# Nanobody replacements against an Actinomycetes SnoaL-like domain-containing protein

Target sequence: MDAVMETVAPHAELVSPIVGRMVVRGKPDLRILLAAVYGGLNHVEWTEEIGDGTRRVILGEARIFGVPLNDAMVLDLTADGQIERIRPHLRPWLALTLLFVRLMPMIARHPGVLRRAMRTG

Starting nanobody (VHH): EVQLVESGGGLVEAGGSLRLSCVASGLPSFGVNLAWFRQVPGQEREFVSHIRWLSGRTYYADSVKGRFTISRDNAKNAMYLQMNELKPDDTAVYYCAALLGFNPERVPRGNPNFWGQGTQVTVSS

Structure prediction before any mutation:
């Protein structure tokens, strides 16, 4: 997790694949969220990286409670190659729903993450 | 923590071949490039080759194009450098290096984030 966070810009944001207006902003909240997400996944495999320049699509596979999950994750990068925006695109709906349920303990322990993510400017 | 361990260095006659290995641990799943650099004492480290870890795209310094081949084995978390047609000028300490992030340039400009300890390659005439 720490090596991954070194690739994330301080102002980076993740657009929720579940709740339409929810955006998690900044390294501290992203660290909490991503630790919870990957703590709930098994057999994580990133299979392709598509694109050059400052936009990449990373294809990945995992399992959540034995159910297959797929991600086409769109990354926007700073000019020096750090991640500044993460837009996951997850399927199928059952696996995404299970992931949402799996995140409930993190939300209970860190309600500020959700509160800050629901704010709009 | 990212750790890099090189092996495979040695003494070889000019025109010969040598294969370097680098075993990595702690790499992120994406957003990483692995690279080989080399250093002659008293000089700055010189870029040799790099590979985008996930896509497998490869890049070479002009001085080694056609003679060196970089490759990877994701299952073993290993990177290799096959060095053919070795010349005395290839004599150096070779370093495995990791660059975190998504380098937009084909040849890395920034300093690598992590280095191995190096392995000596000596090419005799």
């Amino acid at each position: 997790m720490d090596a991954v966070m070194e690739t994330v810009a301080p102002h980076a944001e993740l657009v929720s694949p579940i709740v339409g207006r929810m955006v998690v902003r900044g390294k501290p909240d992203l660290r909490i969220l991503l630790a919870a997400v990957y703590g709930g996944l098994n057999h994580v495999e990133w299979t392709e990286e598509i694109g050059d320049g400052t936009r990449r699509v990373i294809l990945g596979e995992a399992r959540i409670f034995g159910v297959p999950l797929n991600d086409a994750m769109v990354l926007d990068l700073t000019a020096d190659g750090q991640i500044e925006r993460i837009r996951p695109h997850l399927r199928p709906w059952l696996a995404l729903t299970l992931l949402f349920v799996r995140l409930m303990p993190m939300i209970a322990r860190h309600p500020g993450v959700l509160r800050r993510a629901m704010r709009t400017g | 923590e990212v750790q890099l361990v090189e092996s495979g260095g040695g003494l070889v006659e000019a025109g010969g071949s040598l294969r370097l290995s680098c075993v990595a641990s702690g790499l992120p799943s994406f957003g990483v490039n692995l690279a080989w650099f080399r250093q002659v004492p008293g000089q700055e480290r010189e870029f040799v080759s790099h590979i985008r870890w996930l896509s497998g795209r490869t890049y070479y310094a002009d001085s080694v194009k056609g003679r060196f081949t970089i490759s990877r084995d994701n299952a073993k978390n290993a990177m290799y450098l096959q060095m053919n047609e070795l010349k005395p000028d290839d004599t150096a300490v070779y370093y495995c290096a990791a660059l975190l992030g998504f380098n937009p340039e084909r040849v890395p400009r920034g300093n690598p984030n992590f280095w191995g300890q190096g392995t000596q390659v000596t090419v005799s005439s």

The site combined the target's N-terminal helix, strands carrying hydrophobic W46, I58, M73, L75, L77 and I83, and a charged patch of E49, D52 and R56. The binder initially reached it through P28, S29 and F30 in CDR1, R52, L54 and R57 in CDR2, and F102 in CDR3. Numbering runs sequentially along each chain.

All structures and binding effects described here were predicted, not measured. Each design was built on and compared with the baseline, the best sequence up to that point.

## N103P

Binder N103, in CDR3, only grazed target R56. The predicted effect of proline was positive, and this became the baseline. The backbone of P103 hydrogen-bonded to target R56, and binder R52 gained a salt bridge with target E49, though CDR1 lost some contacts. Proline restricts the backbone and may have steadied the loop beside binder F102.

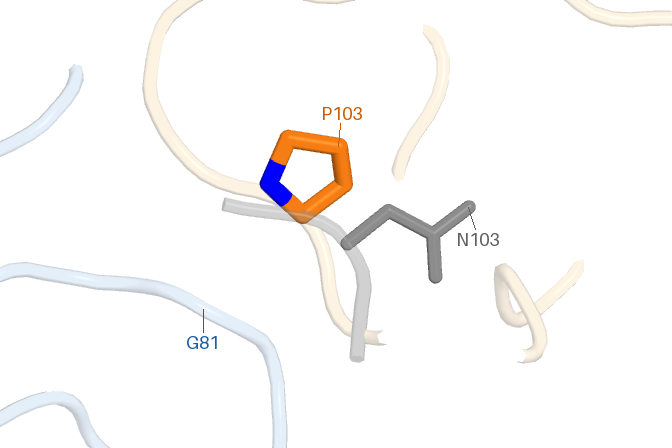
N103P near target G81, with the old side chain gray, the new one orange and target residues blue. Each close-up shows one of several predicted models, with close polar atoms joined by dashes; only those that persist from model to model count as bonds in the text.

## S29W/N33Q/L54I

Binder S29 and N33 had no lasting target contacts in the baseline, while L54 lay across target W46 to E49. Together the replacements had a positive predicted effect and were carried forward. W29 reached target V4 and Y38, I54 traded target T47 for I58, and Q33 made no stable contact. Added hydrophobic burial is a plausible explanation, although no replacement was tested alone.

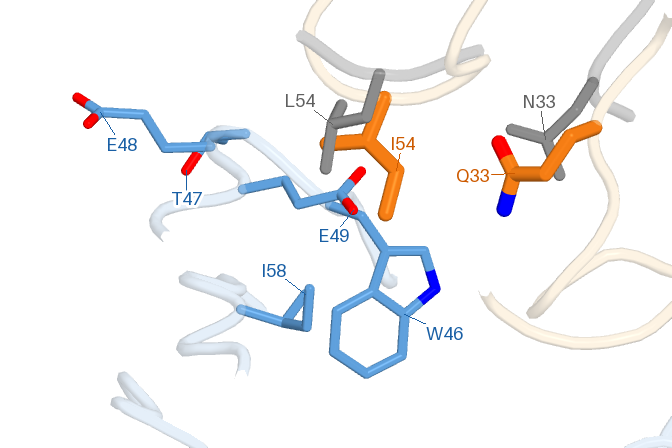
L54I and N33Q, with target W46, T47, E48, E49 and I58.

## F30M/I54V/F102E

Binder F30 and F102 covered the hydrophobic strands, sharing target I58 and L75, and I54 also touched target I58. The predicted effect was strongly negative. The binder moved: M30 kept only target W46, V54 lost I58, and E102 formed a salt bridge with target R56 but sat near the like-charged D52. The new ion pair probably could not repay so much lost packing.

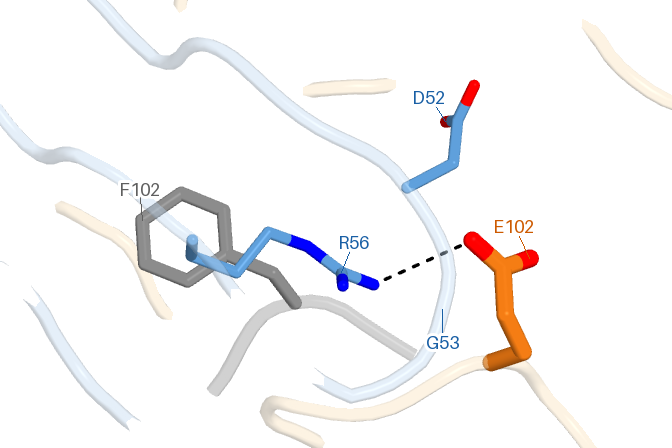
F102E with target D52, G53 and R56, the old binder overlaid on the new pose.

## R57K/P104D/P108I

Binder R57 formed a salt bridge with target D52, P104 brushed target A79 and D80, and P108 had no regular partner. This combination became the baseline, with a positive predicted effect. K57 gave up the bridge, D104 only skimmed target G53 and R56, and I108 stayed uninvolved. Those contacts do not explain the gain, which may have been indirect: binder W29, F102 and P103 picked up target M1, R56 and G81, respectively.

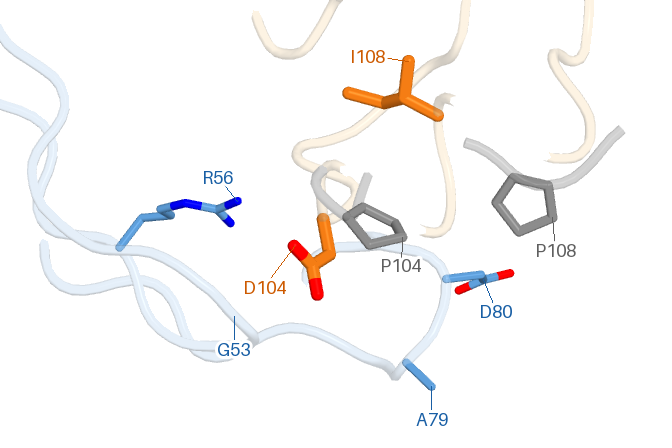
P104D and P108I, with target G53, R56, A79 and D80.

## P28K/R52Y/P103H

Binder P28 rested on target A3 and V4, R52 formed salt bridges with target E49 and D52, and P103 met target G81. Replacing all three had a large negative predicted effect. In an altered pose, K28 hydrogen-bonded to the backbone of target Y38 and L41, Y52 found no partner, and H103 just reached target D80. Losing the bridges and the rigid prolines could each have contributed.

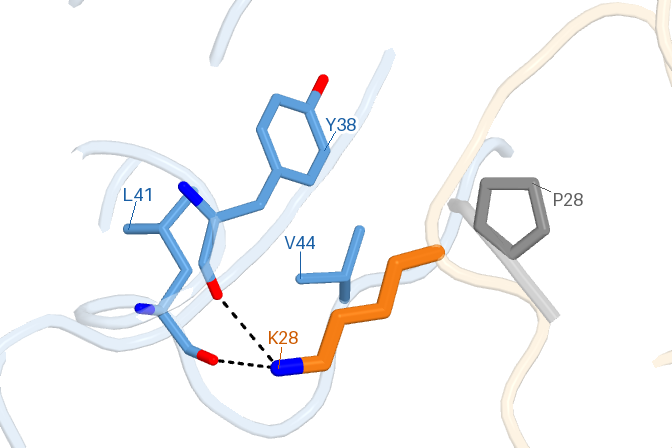
P28K with target Y38, L41 and V44, the old binder overlaid on the new pose.

## P28N/F30I/G31R

In CDR1, P28 touched the target's N-terminal helix, F30 nestled among target W46, I58, M73, L75 and I83, and G31 grazed target T7. The predicted effect was sharply negative. The binder repositioned, leaving N28 unengaged, I30 against target V4 alone and R31 at the edge of target W46. Vacating the hydrophobic patch was a likely cost.

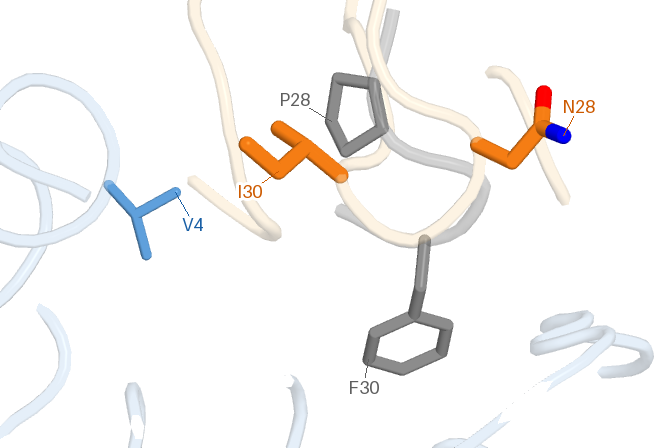
F30I and P28N with target V4, the old binder overlaid on the new pose.

## I54D/F102Q/P103F

Binder I54 and F102 both covered target E49 and I58, with F102 extending to L75, L77 and I83, and P103 sat against target G81. Here the predicted effect was heavily negative. No reliable pose emerged, so new contacts could not be assigned. Polar side chains presumably suited the hydrophobic surface poorly, and D54 could have been repelled by target E48 and E49.

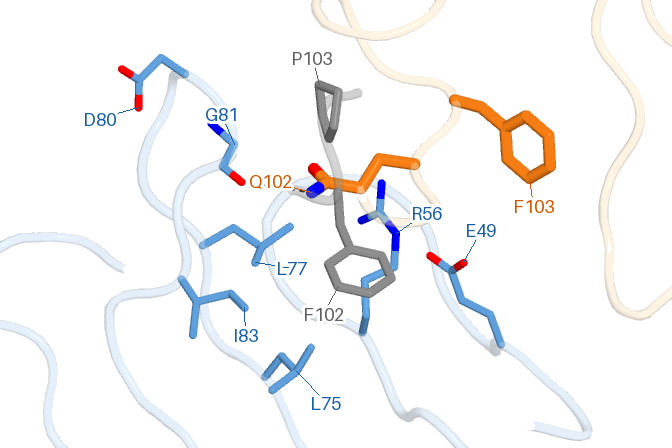
F102Q and P103F, with target E49, R56, L75, L77, D80, G81 and I83.

## R52G

Besides bridging to target E49 and D52, binder R52 hydrogen-bonded to the backbone of target G51, while lying near the positive R56. Glycine alone produced a strongly negative predicted effect. G52 held no target contact, and binder F30 and I54 both lost target I58. The arginine apparently did more good on the acidic patch than harm beside target R56, perhaps also aligning the nearby packing.

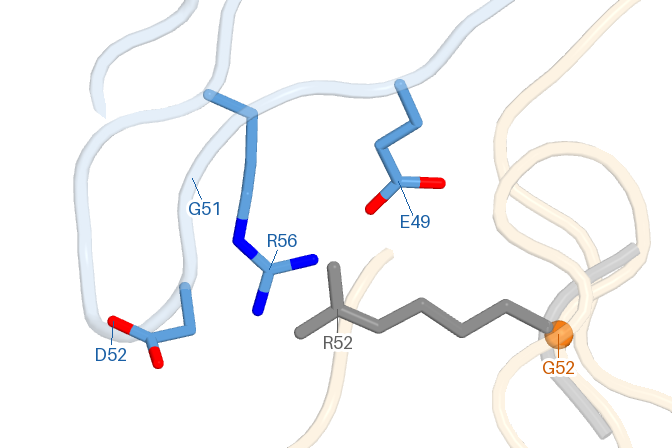
R52G with target E49, G51, D52 and R56.

## F30M/G101Y/F102Y

Binder F30 and F102 occupied the hydrophobic strands, and G101 lightly touched target T7 and G81. The predicted effect was negative by a wide margin. Y101 took over target E49, R56 and L77, while Y102 barely reached R56 and M30 retained only target L75. The bulk added at 101 may have displaced its neighbor, so this was no clean test of tyrosine at 102.

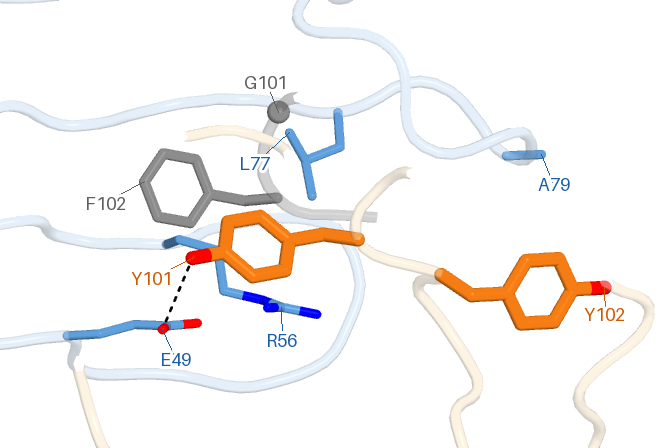
F102Y and G101Y with target E49, R56, L77 and A79, the old binder overlaid on the new pose.

## R52H

Binder R52, which linked target E49, G51 and D52, was changed to histidine. A large negative predicted effect followed. H52 touched and hydrogen-bonded to target E49, but both salt bridges and the bond to G51 were gone. Shorter and mostly uncharged at neutral pH, histidine seemed to lack the reach and charge this patch favored, as had glycine.

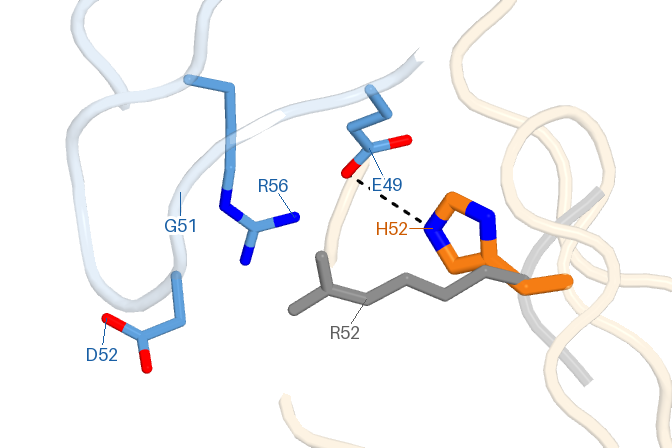
R52H with target E49, G51, D52 and R56.

## Y59R/L100N/F102L

Binder Y59 skimmed target D52, L100 leaned on target E6, and F102 spanned the strands from target E49 to I83. The predicted effect proved strongly negative. With the binder displaced, R59 had no partner and N100 hydrogen-bonded to the backbone of target T7 and G81. L102 kept a backbone bond to target R56 and touched G81, but left the hydrophobic residues, a loss the new bonds probably could not offset.

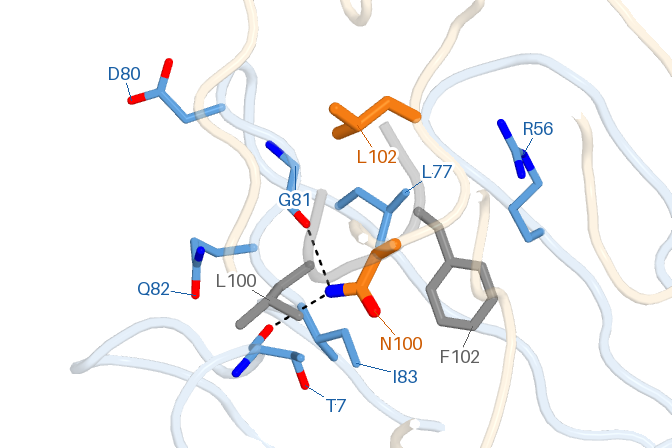
F102L and L100N, with target T7, R56, L77, D80, G81, Q82 and I83.

## I54K

Binder I54 fitted against target W46, E48, E49 and I58. Lysine's predicted effect was steeply negative. K54 retained only target W46 and formed no salt bridge with either glutamate, while binder F30 lost target I58. Despite its acidic surroundings, this position appeared to call for nonpolar packing.

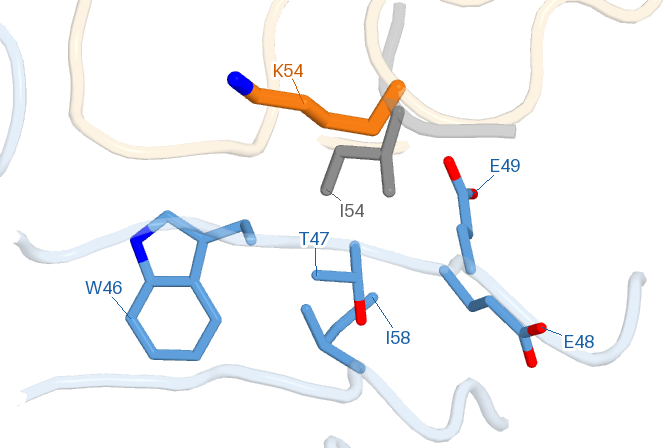
I54K with target W46, T47, E48, E49 and I58.

## Y59F

Binder Y59, in CDR2, had only a marginal contact with target D52. Removing its hydroxyl had an essentially neutral predicted effect, and the baseline stayed. F59 made no persistent contact, suggesting that the hydroxyl had contributed little.

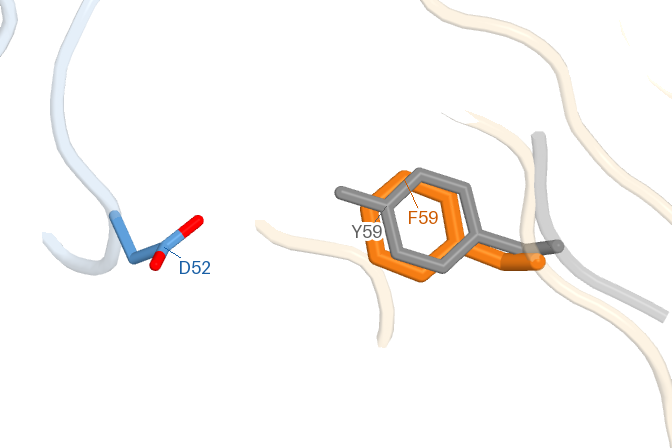
Y59F with target D52.

## F30Y/F102M/V107A

Binder F30 and F102 shared target I58, L75 and I83, and V107 touched target D80. For this set, the predicted effect was severely negative. The complex could not be modelled with confidence. A hydroxyl in the hydrophobic patch or the loss of the ring at 102 may have been responsible, but the replacements could not be separated.

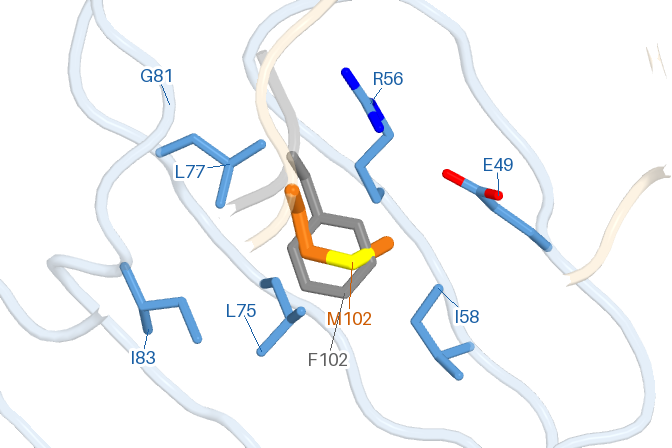
F102M with target E49, R56, I58, L75, L77, G81 and I83.

## S55R

Binder S55, in CDR2, sat at the fringe of target E49. The predicted effect of arginine was negative, though less so than for the other setbacks so far. R55 did not pair with the glutamate or settle elsewhere. Binder W53 gained target W46 and F30 lost target I58, but these contacts leave the cause unclear.

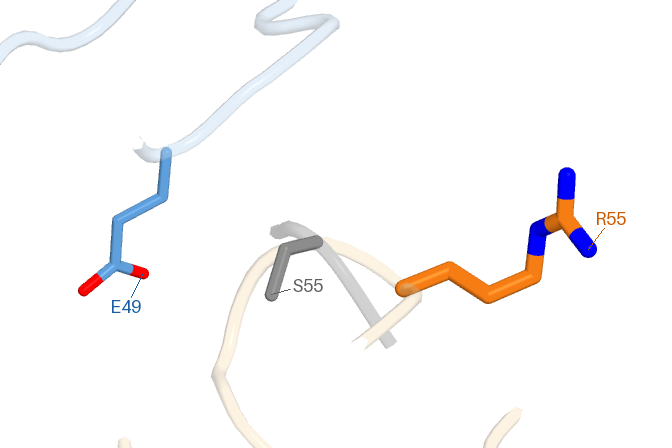
S55R with target E49.

## F30V

The ring of binder F30 contacted target W46, I58, M73, L75 and I83. Valine by itself had a large negative predicted effect. V30 reached only target W46 and M73, and binder F102 lost its backbone bond to target R56. A small branched side chain was probably unable to fill the patch.

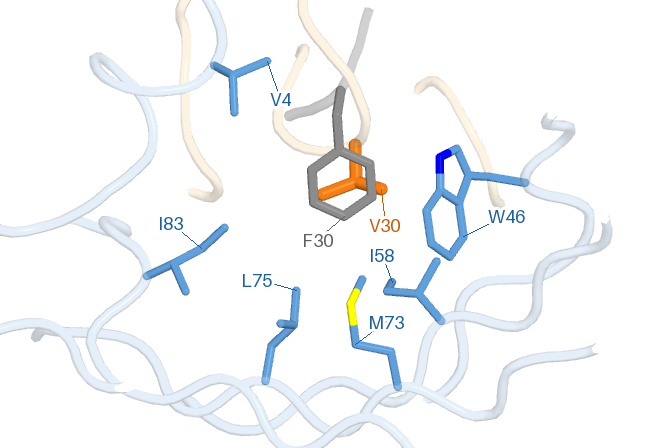
F30V with target V4, W46, I58, M73, L75 and I83.

## F30W/R52Y/S55K

Binder F30 lay in the hydrophobic patch, R52 held target E49 and D52, and S55 brushed E49. The combined predicted effect was strongly negative. W30 spread widely, reaching target V4, L34, Y38 and I86 and hydrogen-bonding to T7, but left I58 and L75. Neither Y52 nor K55 engaged the target. Losing R52 had been costly by itself, so tryptophan's own effect remained unknown.

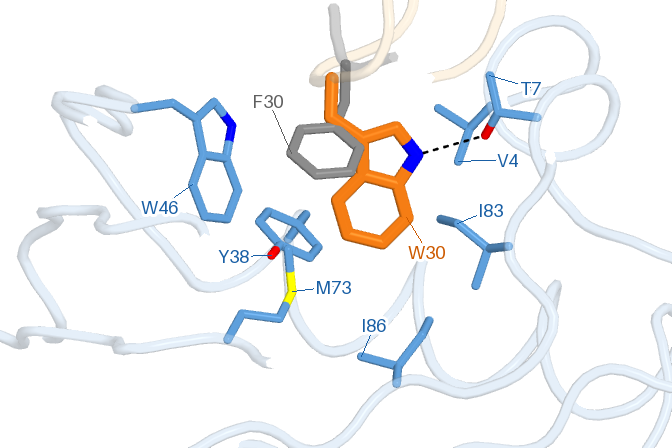
F30W with target V4, T7, Y38, W46, M73, I83 and I86.

## Final design

The best design carried S29W/N33Q/L54I/R57K/N103P/P104D/P108I. It was predicted to be far better than the start, with moderate confidence in the modelled interface.

Final sequence: EVQLVESGGGLVEAGGSLRLSCVASGLPWFGVQLAWFRQVPGQEREFVSHIRWISGKTYYADSVKGRFTISRDNAKNAMYLQMNELKPDDTAVYYCAALLGFPDERVIRGNPNFWGQGTQVTVSS

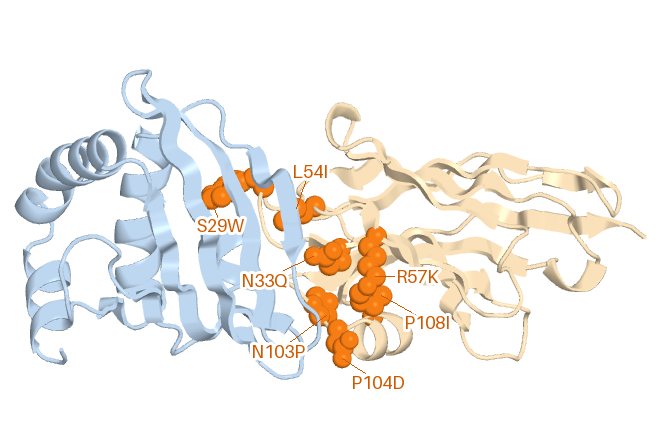
The final complex, with the target pale blue, the binder pale orange and side chains that differ from the start as orange spheres.

## What this target wants from a binder

The predictions favored phenylalanine at binder positions 30 and 102, covering the target's hydrophobic strands, with the backbone of 102 bonded to target R56 and G81. Every design that changed either fared much worse, although only F30V tested one alone. They also favored arginine at 52, bridging target E49 and D52, and a nonpolar side chain such as isoleucine at 54, against target W46 and I58.

Around that core, proline at 103 helped on its own. Tryptophan at 29, against target M1, V4 and Y38, arrived as part of a favorable combination. The hydroxyl at 59 appeared dispensable, and a gain was possible without the salt bridge at 57.

The predictions argued against shrinking F30, removing the charge at 52, or trading hydrophobic coverage for polar contacts. Adding positive charge at 54 or 55 was also unfavorable: nearby target glutamates did not guarantee a salt bridge.